Substitutions in a minibinder against a DUF3572 domain-containing protein

The target is the DUF3572 domain-containing protein from Pararhodobacter oceanensis.

Target sequence: MSPISMSRAAAEEFAALVLSWLTEDHARIGGFLAWSGLAPEELRAGLAEGTLLPAVLDYLTLDEAMLLEACQDLDYPPETPMTARQSLPGGEIIHWT

Starting binder sequence: GKEELIEKLEKLYEKYRDVLKEIRKWVKKNPNRTKIILAAVKIALKLIIFKDEVEEGEVSEEREEEIEEEIEELQEEFQELVEEIEQ

This is the structural model for those sequences.
Amino acid sequence: MSPISMSRAAAEEFAALVLSWLTEDHARIGGFLAWSGLAPEELRAGLAEGTLLPAVLDYLTLDEAMLLEACQDLDYPPETPMTARQSLPGGEIIHWT
Amino acid sequence: GKEELIEKLEKLYEKYRDVLKEIRKWVKKNPNRTKIILAAVKIALKLIIFKDEVEEGEVSEEREEEIEEEIEELQEEFQELVEEIEQ
Repeated sequence: MSPISMSRAAAEEFAALVLSWLTEDHARIGGFLAWSGLAPEELRAGLAEGTLLPAVLDYLTLDEAMLLEACQDLDYPPETPMTARQSLPGGEIIHWT
Repeated sequence: GKEELIEKLEKLYEKYRDVLKEIRKWVKKNPNRTKIILAAVKIALKLIIFKDEVEEGEVSEEREEEIEEEIEELQEEFQELVEEIEQ
């Protein structure tokens, strides 16, 4: 089957689901906060603006084991995080760096 | 007291995880529901903030009362999310 490109709305929704998966476990969300340098209050405030969702996917894609675990738990194909990231702001820049 | 507050926070966090799994199932059938997912995440982050504050910080009795009031508000928000996905 041909891969289906992901709309920006669908990518944002997937990133939100990944963030929800991170909050289910203290170690998961703690790792994201430490990596991003955000306090929990800053993350909460940033969600109101919707500007932090690409960072959630950037974090997930750094660690293949975590990526596979999240996709398994969320019941998504393992290519989904990369497909979603390409549809979000900064996704085009990633292939340049 | 402090012990009762910690128990409330743990109970809500467990309920959050159960509801979040239901939200995920619902979203797969009803796309374009990012606002609902993020509302649930905001509740979870508030619970995490409170739990960390109570477990690791020095929390006055006045602050405990404030947290308990906010917990009641979070429970109302949580119920609204549950009702929305059950429609």

All structures and binding effects described here are computed predictions, and none has been measured.

The first design makes the substitution R17K in the binder's first helix, and its predicted binding is on par with that of the starting sequence, which remains the current lead. Lysine rests against the target's Glu24 just as arginine does, so either long, positively charged side chain seems to suit this acidic neighbor. Elsewhere, binder Arg24 gains a hydrogen bond to target Ser20, while binder Tyr13 loses one to the backbone of target Asp25.

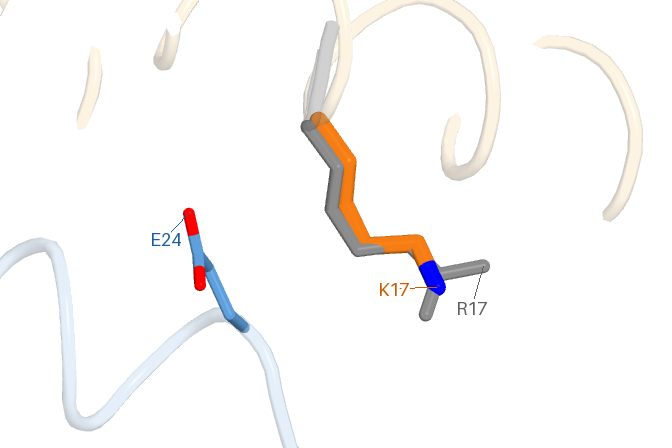
R17K beside target Glu24, with the old side chain in gray, the new one in orange and target residues in blue. Throughout, dashed lines are the polar contacts of just the one model drawn; only those that persist from model to model count as bonds in the text.

Introduced together into the first helix, L20Y and K21Y greatly reduce the predicted affinity. Binder Leu20 lies against target Ser20 and Glu24, whereas tyrosine keeps only the Glu24 contact. Position 21 merely grazes Glu24 with either side chain. Binder Arg24 also loses touch with target Leu17. Two bulky rings may keep the helix from seating properly, though their effects cannot be separated. The current lead stays.

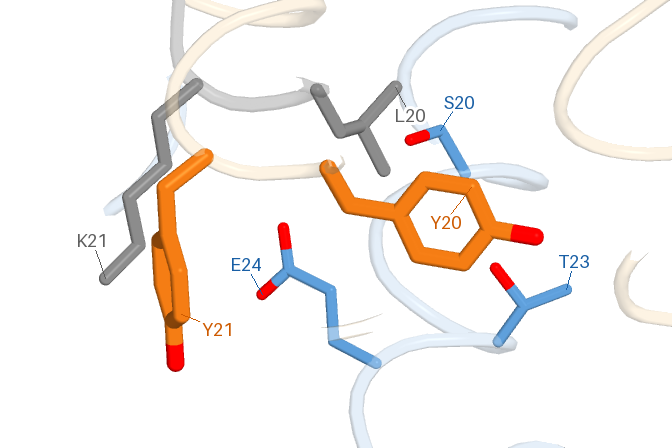
L20Y and K21Y with target Ser20, Thr23 and Glu24.

With K28E, the binder is predicted to hold the target far less tightly. Lys28, in the first helix, forms a salt bridge with target Asp75, donates hydrogen bonds to the backbone of Leu74 and Asp75, and leans on Tyr76. Glutamate only brushes Leu74. It cannot donate those bonds and brings a negative charge toward an aspartate, which probably explains the loss. Lys28 is retained.

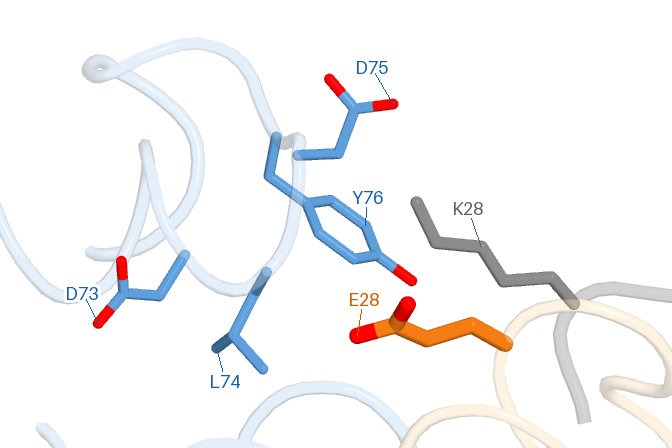
K28E with target Asp73, Leu74, Asp75 and Tyr76.

For R33Y combined with V41L, the prediction is severely impaired binding. Arg33, in the loop between the binder's first two helices, hydrogen-bonds through its backbone to target Glu13, while tyrosine makes no lasting contact. In the second helix, Val41 sits against target Leu19, Ser20 and Leu47, and the longer leucine trades Leu47 for Ala16. Binder Tyr13 also loses its bonds to the backbone of target Glu24 and Asp25. The fit may have shifted, but either substitution could be responsible, and neither is kept.

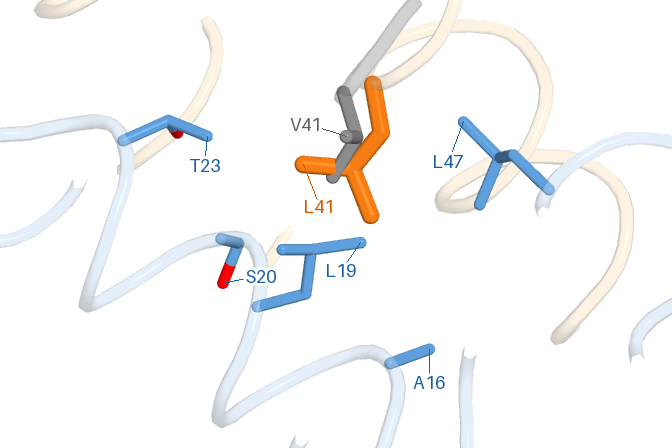
V41L with target Ala16, Leu19, Ser20, Thr23 and Leu47.

The expected effect of K28F with I37Y is to weaken binding drastically. Phenylalanine lacks the charge and hydrogen-bonding ability of Lys28, and tyrosine is much larger than Ile37, which lies in the second helix against target Ala16 and Leu17. This design has no reliably predicted placement on the target, so there are no new contacts to explain the result. The current lead is unchanged.

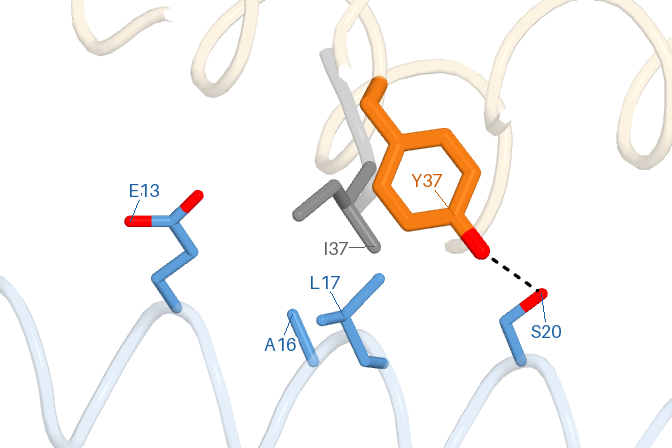
I37Y with target Glu13, Ala16, Leu17 and Ser20.

The K28L design is predicted to bind more loosely than the current lead. Leucine preserves the contact with target Tyr76 but gives up the salt bridge to Asp75 and the backbone hydrogen bonds. The setback is smaller than with glutamate, suggesting that removing the positive charge costs less than reversing it. Both results point to the value of lysine's charged tip, and Lys28 stays.

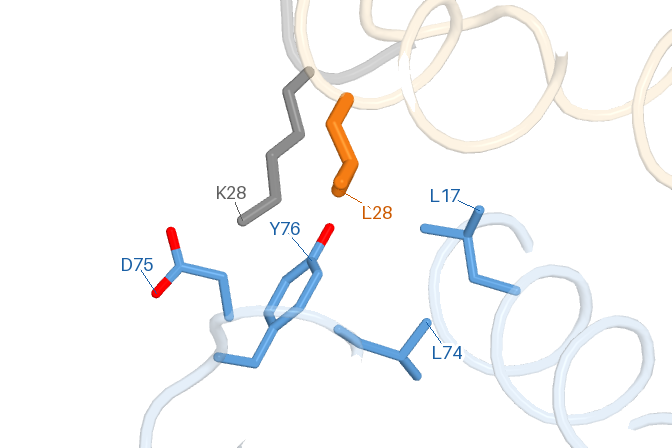
K28L with target Leu17, Leu74, Asp75 and Tyr76.

Placed in the first helix, R24V sharply lowers the predicted affinity. Binder Arg24 does two jobs, lying against target Leu17 and Leu74 while forming a salt bridge with target Glu24. The short, uncharged valine reaches only Leu17. One turn along the helix, binder Lys28 also loses its bond to the target's Asp75 backbone and its contact with Tyr76. Arginine's length and charge both seem useful, and it is retained.

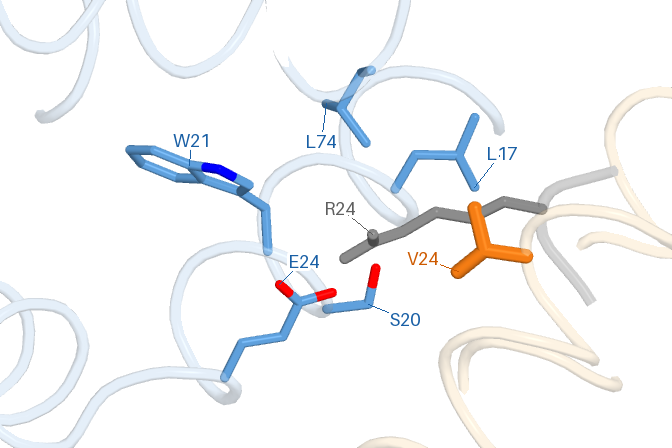
R24V with target Leu17, Ser20, Trp21, Glu24 and Leu74.

With I37E and L45I in the second helix, the binder is modelled as binding far less tightly. Glutamate puts a charge where Ile37 meets the nonpolar target residues Ala16 and Leu17. Isoleucine changes the branching of Leu45, which touches target Thr23, Ile29, Leu43 and Arg44. Burying a charge is usually costly, but the modelled complex is too uncertain to show what happens at either position. Both substitutions are dropped.

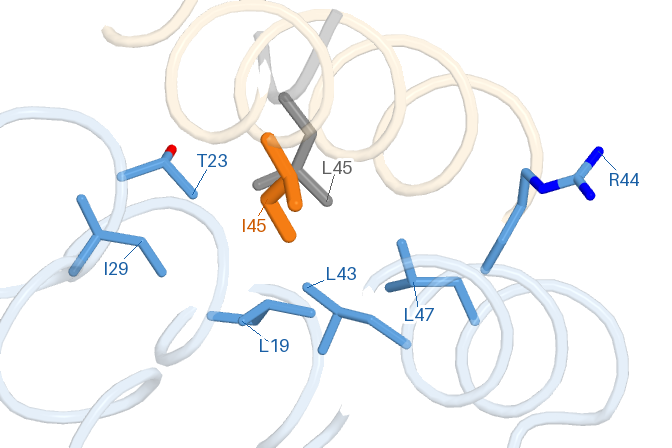
L45I with target Leu19, Thr23, Ile29, Leu43, Arg44 and Leu47.

The prediction for L20K is greatly impaired binding. Lysine keeps leucine's contacts with target Ser20 and Glu24 and even adds hydrogen bonds to Thr23 and the Ser20 backbone, so the local contacts do not explain the result. As in the design containing L20Y, binder Arg24 separates from target Leu17. Position 20 may need a medium-sized nonpolar residue, since new hydrogen bonds do not always repay the cost of stripping water from a polar group. Leu20 stays.

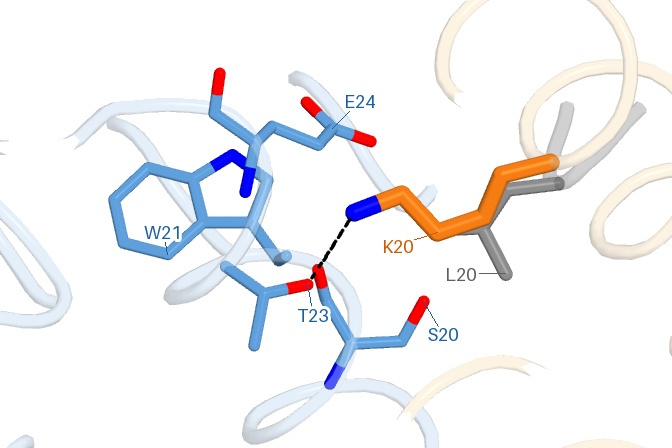
L20K with target Ser20, Trp21, Thr23 and Glu24.

The loop substitution P31R is expected to weaken binding. Both proline and arginine only skim target Glu13, so the new positive charge gains no salt bridge. Meanwhile, binder Thr34 loses its backbone bond to Glu13, and binder Tyr13 loses its bonds to target Glu24 and Asp25. Proline's rigidity may help position the helices, although the contacts do not establish this. The current lead stands.

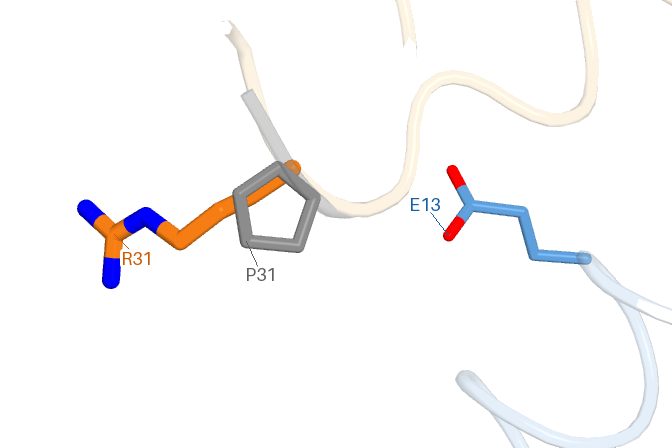
P31R beside target Glu13.

A design carrying L38V and K42R in the second helix is predicted to bind far more loosely than the current lead. Leu38 rests on target Ala16, whereas the shorter valine hardly reaches Ala16 or Leu47. Arginine keeps Lys42's contact with target Leu47 but loses its backbone hydrogen bond to Arg44. Both changes are chemically conservative, yet together they may loosen the fit of this helix. Their shares are unknown, and neither is carried forward.

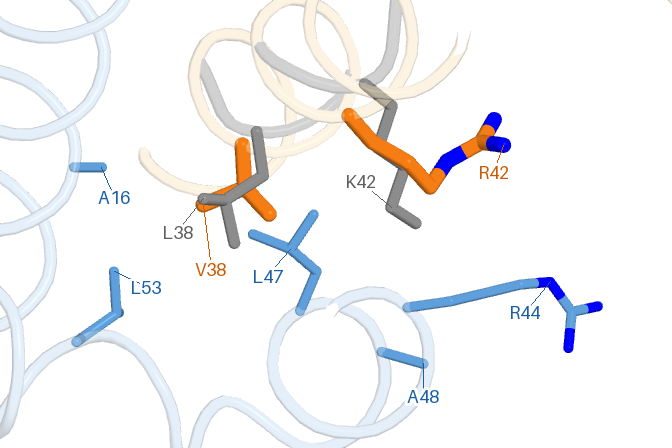
L38V and K42R with target Ala16, Arg44, Leu47, Ala48 and Leu53.

Introduced into the second helix, A44M improves the predicted affinity. Alanine scarcely reaches target Thr23, while the longer, flexible methionine settles against it, probably filling spare room. Binder Glu10 gains a hydrogen bond to target His26, and binder Ile37 and Ile49 gain contacts with target Ser20 and Leu43, respectively. The backbone bonds from binder Asn32, Arg33 and Thr34 to target Glu13 all disappear, so they seem dispensable, and their loss is a poor explanation for earlier setbacks. This design becomes the current lead.

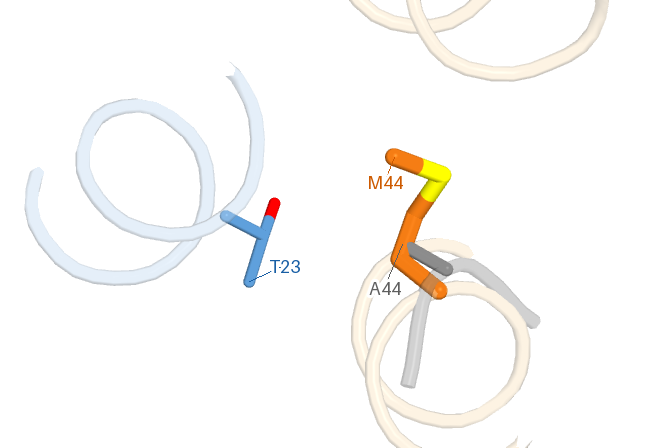
A44M beside target Thr23.

With D52R added, the binder is predicted to hold the target about as tightly as the current lead does. Asp52, in the second helix, makes no persistent contact. Arginine reaches target Leu33, while binder Leu45 loses touch with target Leu43. A nonpolar leucine offers arginine's charge no partner, which may be why the new contact brings no clear gain. Asp52 is retained.

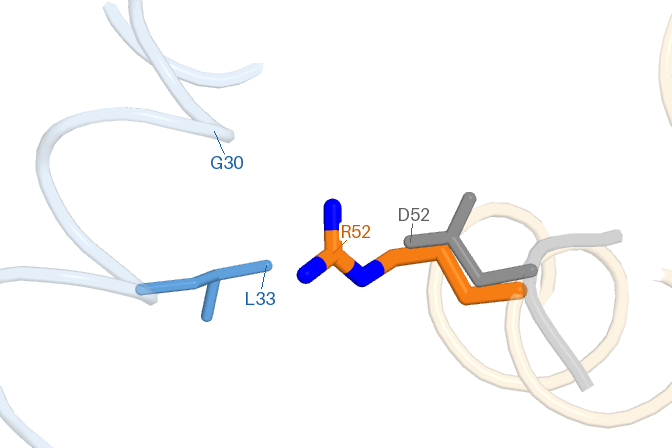
D52R with target Gly30 and Leu33.

For I37L together with K46E, both in the second helix, the prediction is improved binding. In the current lead, Ile37 lies against target Ser20, whereas leucine meets Ala16 and Leu17, a better match for its nonpolar character. Lys46 has no stable contact in the current lead, and in the starting design it sits close to the similarly charged target Arg44. Glutamate lies against that arginine and forms a salt bridge. Either change could help, and neither is tested alone. Both join A44M in the new current lead.

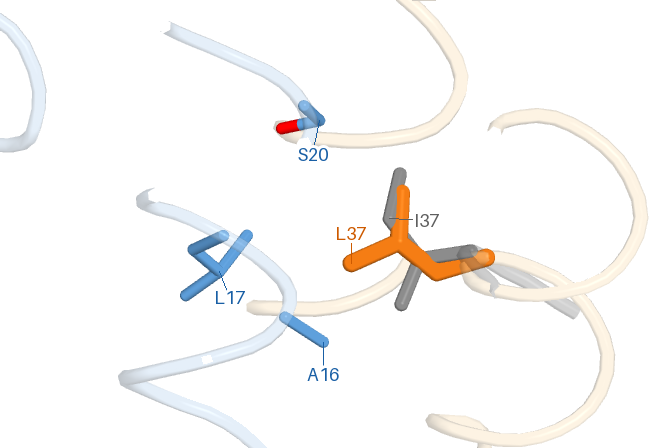
I37L with target Ala16, Leu17 and Ser20.

The expected effect of R17W is to weaken binding. Tryptophan keeps arginine's contact with target Glu24, adds one with His26 and donates a hydrogen bond to the Thr23 backbone, while binder Tyr13 loses its bond to target Asp25. That bond is also lost with the tolerated R17K, so it is unlikely to be the whole cause. A flexible, positive side chain may simply suit this acidic stretch better than a bulky neutral ring. Arg17 stays.

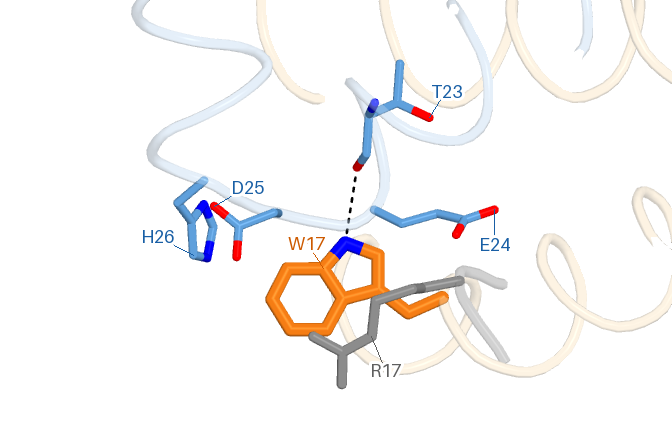
R17W with target Thr23, Glu24, Asp25 and His26.

The T34L design is predicted to bind about as well as the current lead. At the start of the second helix, Thr34 only grazes target Glu12, Glu13 and Ala16. Leucine makes firmer contact with Glu13, but binder Val27 loses its own contact with that residue. One nonpolar contact seems to replace another, and the substitution is not kept.

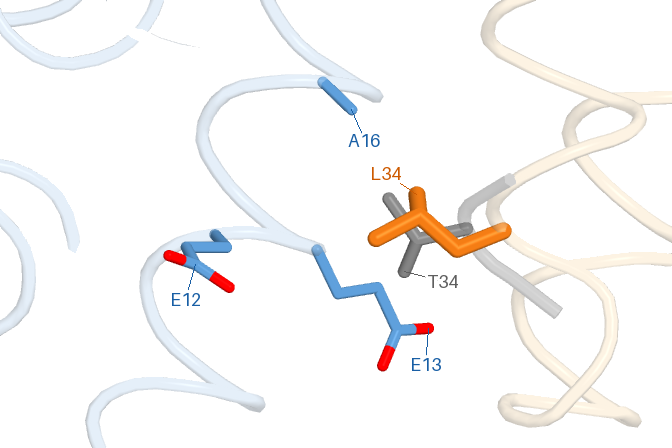
T34L with target Glu12, Glu13 and Ala16.

Introduced together into the second helix, L38I and V54I leave the predicted affinity essentially unchanged. Isoleucine at position 38 touches target Leu47 in place of leucine's partner, Ala16, while position 54 makes no sustained contact with either side chain. Position 38 therefore seems to accept another nonpolar residue of the same size. The current lead stays.

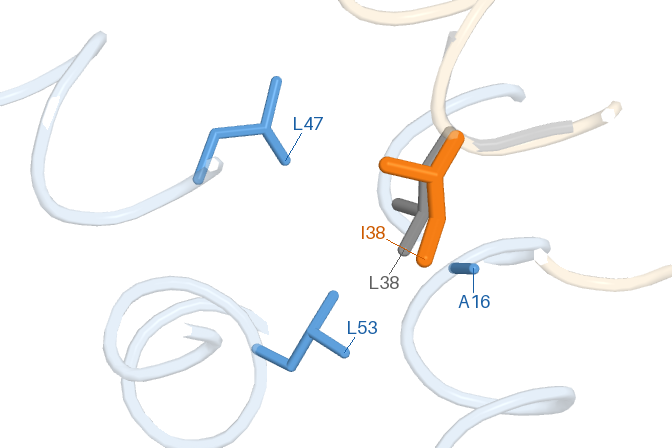
L38I with target Ala16, Leu47 and Leu53.

The best design overall carries I37L, A44M and K46E. It is predicted to bind far better than the starting sequence, and its interface is modelled with confidence.

Final binder sequence: GKEELIEKLEKLYEKYRDVLKEIRKWVKKNPNRTKILLAAVKIMLELIIFKDEVEEGEVSEEREEEIEEEIEELQEEFQELVEEIEQ

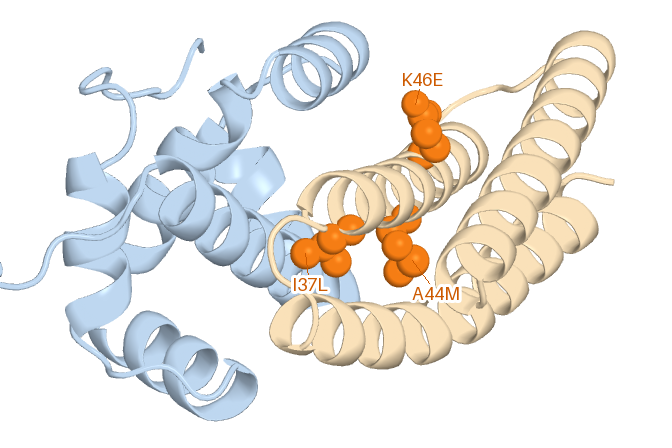
The whole final complex, with the target in pale blue, the binder in pale orange and the side chains that differ from the start as orange spheres.

Against this target, the predictions favor a first helix that supplies long, positive side chains. Binder Arg24 pairs with target Glu24 while covering Leu17 and Leu74, Lys28 bonds to the backbone of target Leu74 and Asp75, and position 17 accepts arginine or lysine. Among them, position 20 does best as leucine. Binder Tyr13 and Glu10 add hydrogen bonds along the target stretch from Thr23 to His26.

On the second helix, the predictions favor well-fitted nonpolar residues: leucine at 37, leucine or isoleucine at 38, and methionine at 44 against target Thr23. Binder Val41, Leu45, Ile48 and Ile49 complete this face, covering target Leu19, Ile29, Pro40 and Leu43, and the best design adds glutamate at 46 opposite target Arg44. The predictions argue against removing or reversing the charge at 28, shortening Arg24, putting lysine at 20 or tryptophan at 17, and exchanging Pro31 for arginine. Tyrosine at 20 or 37 and glutamate at 37 also warrant caution, although each appears only alongside another substitution.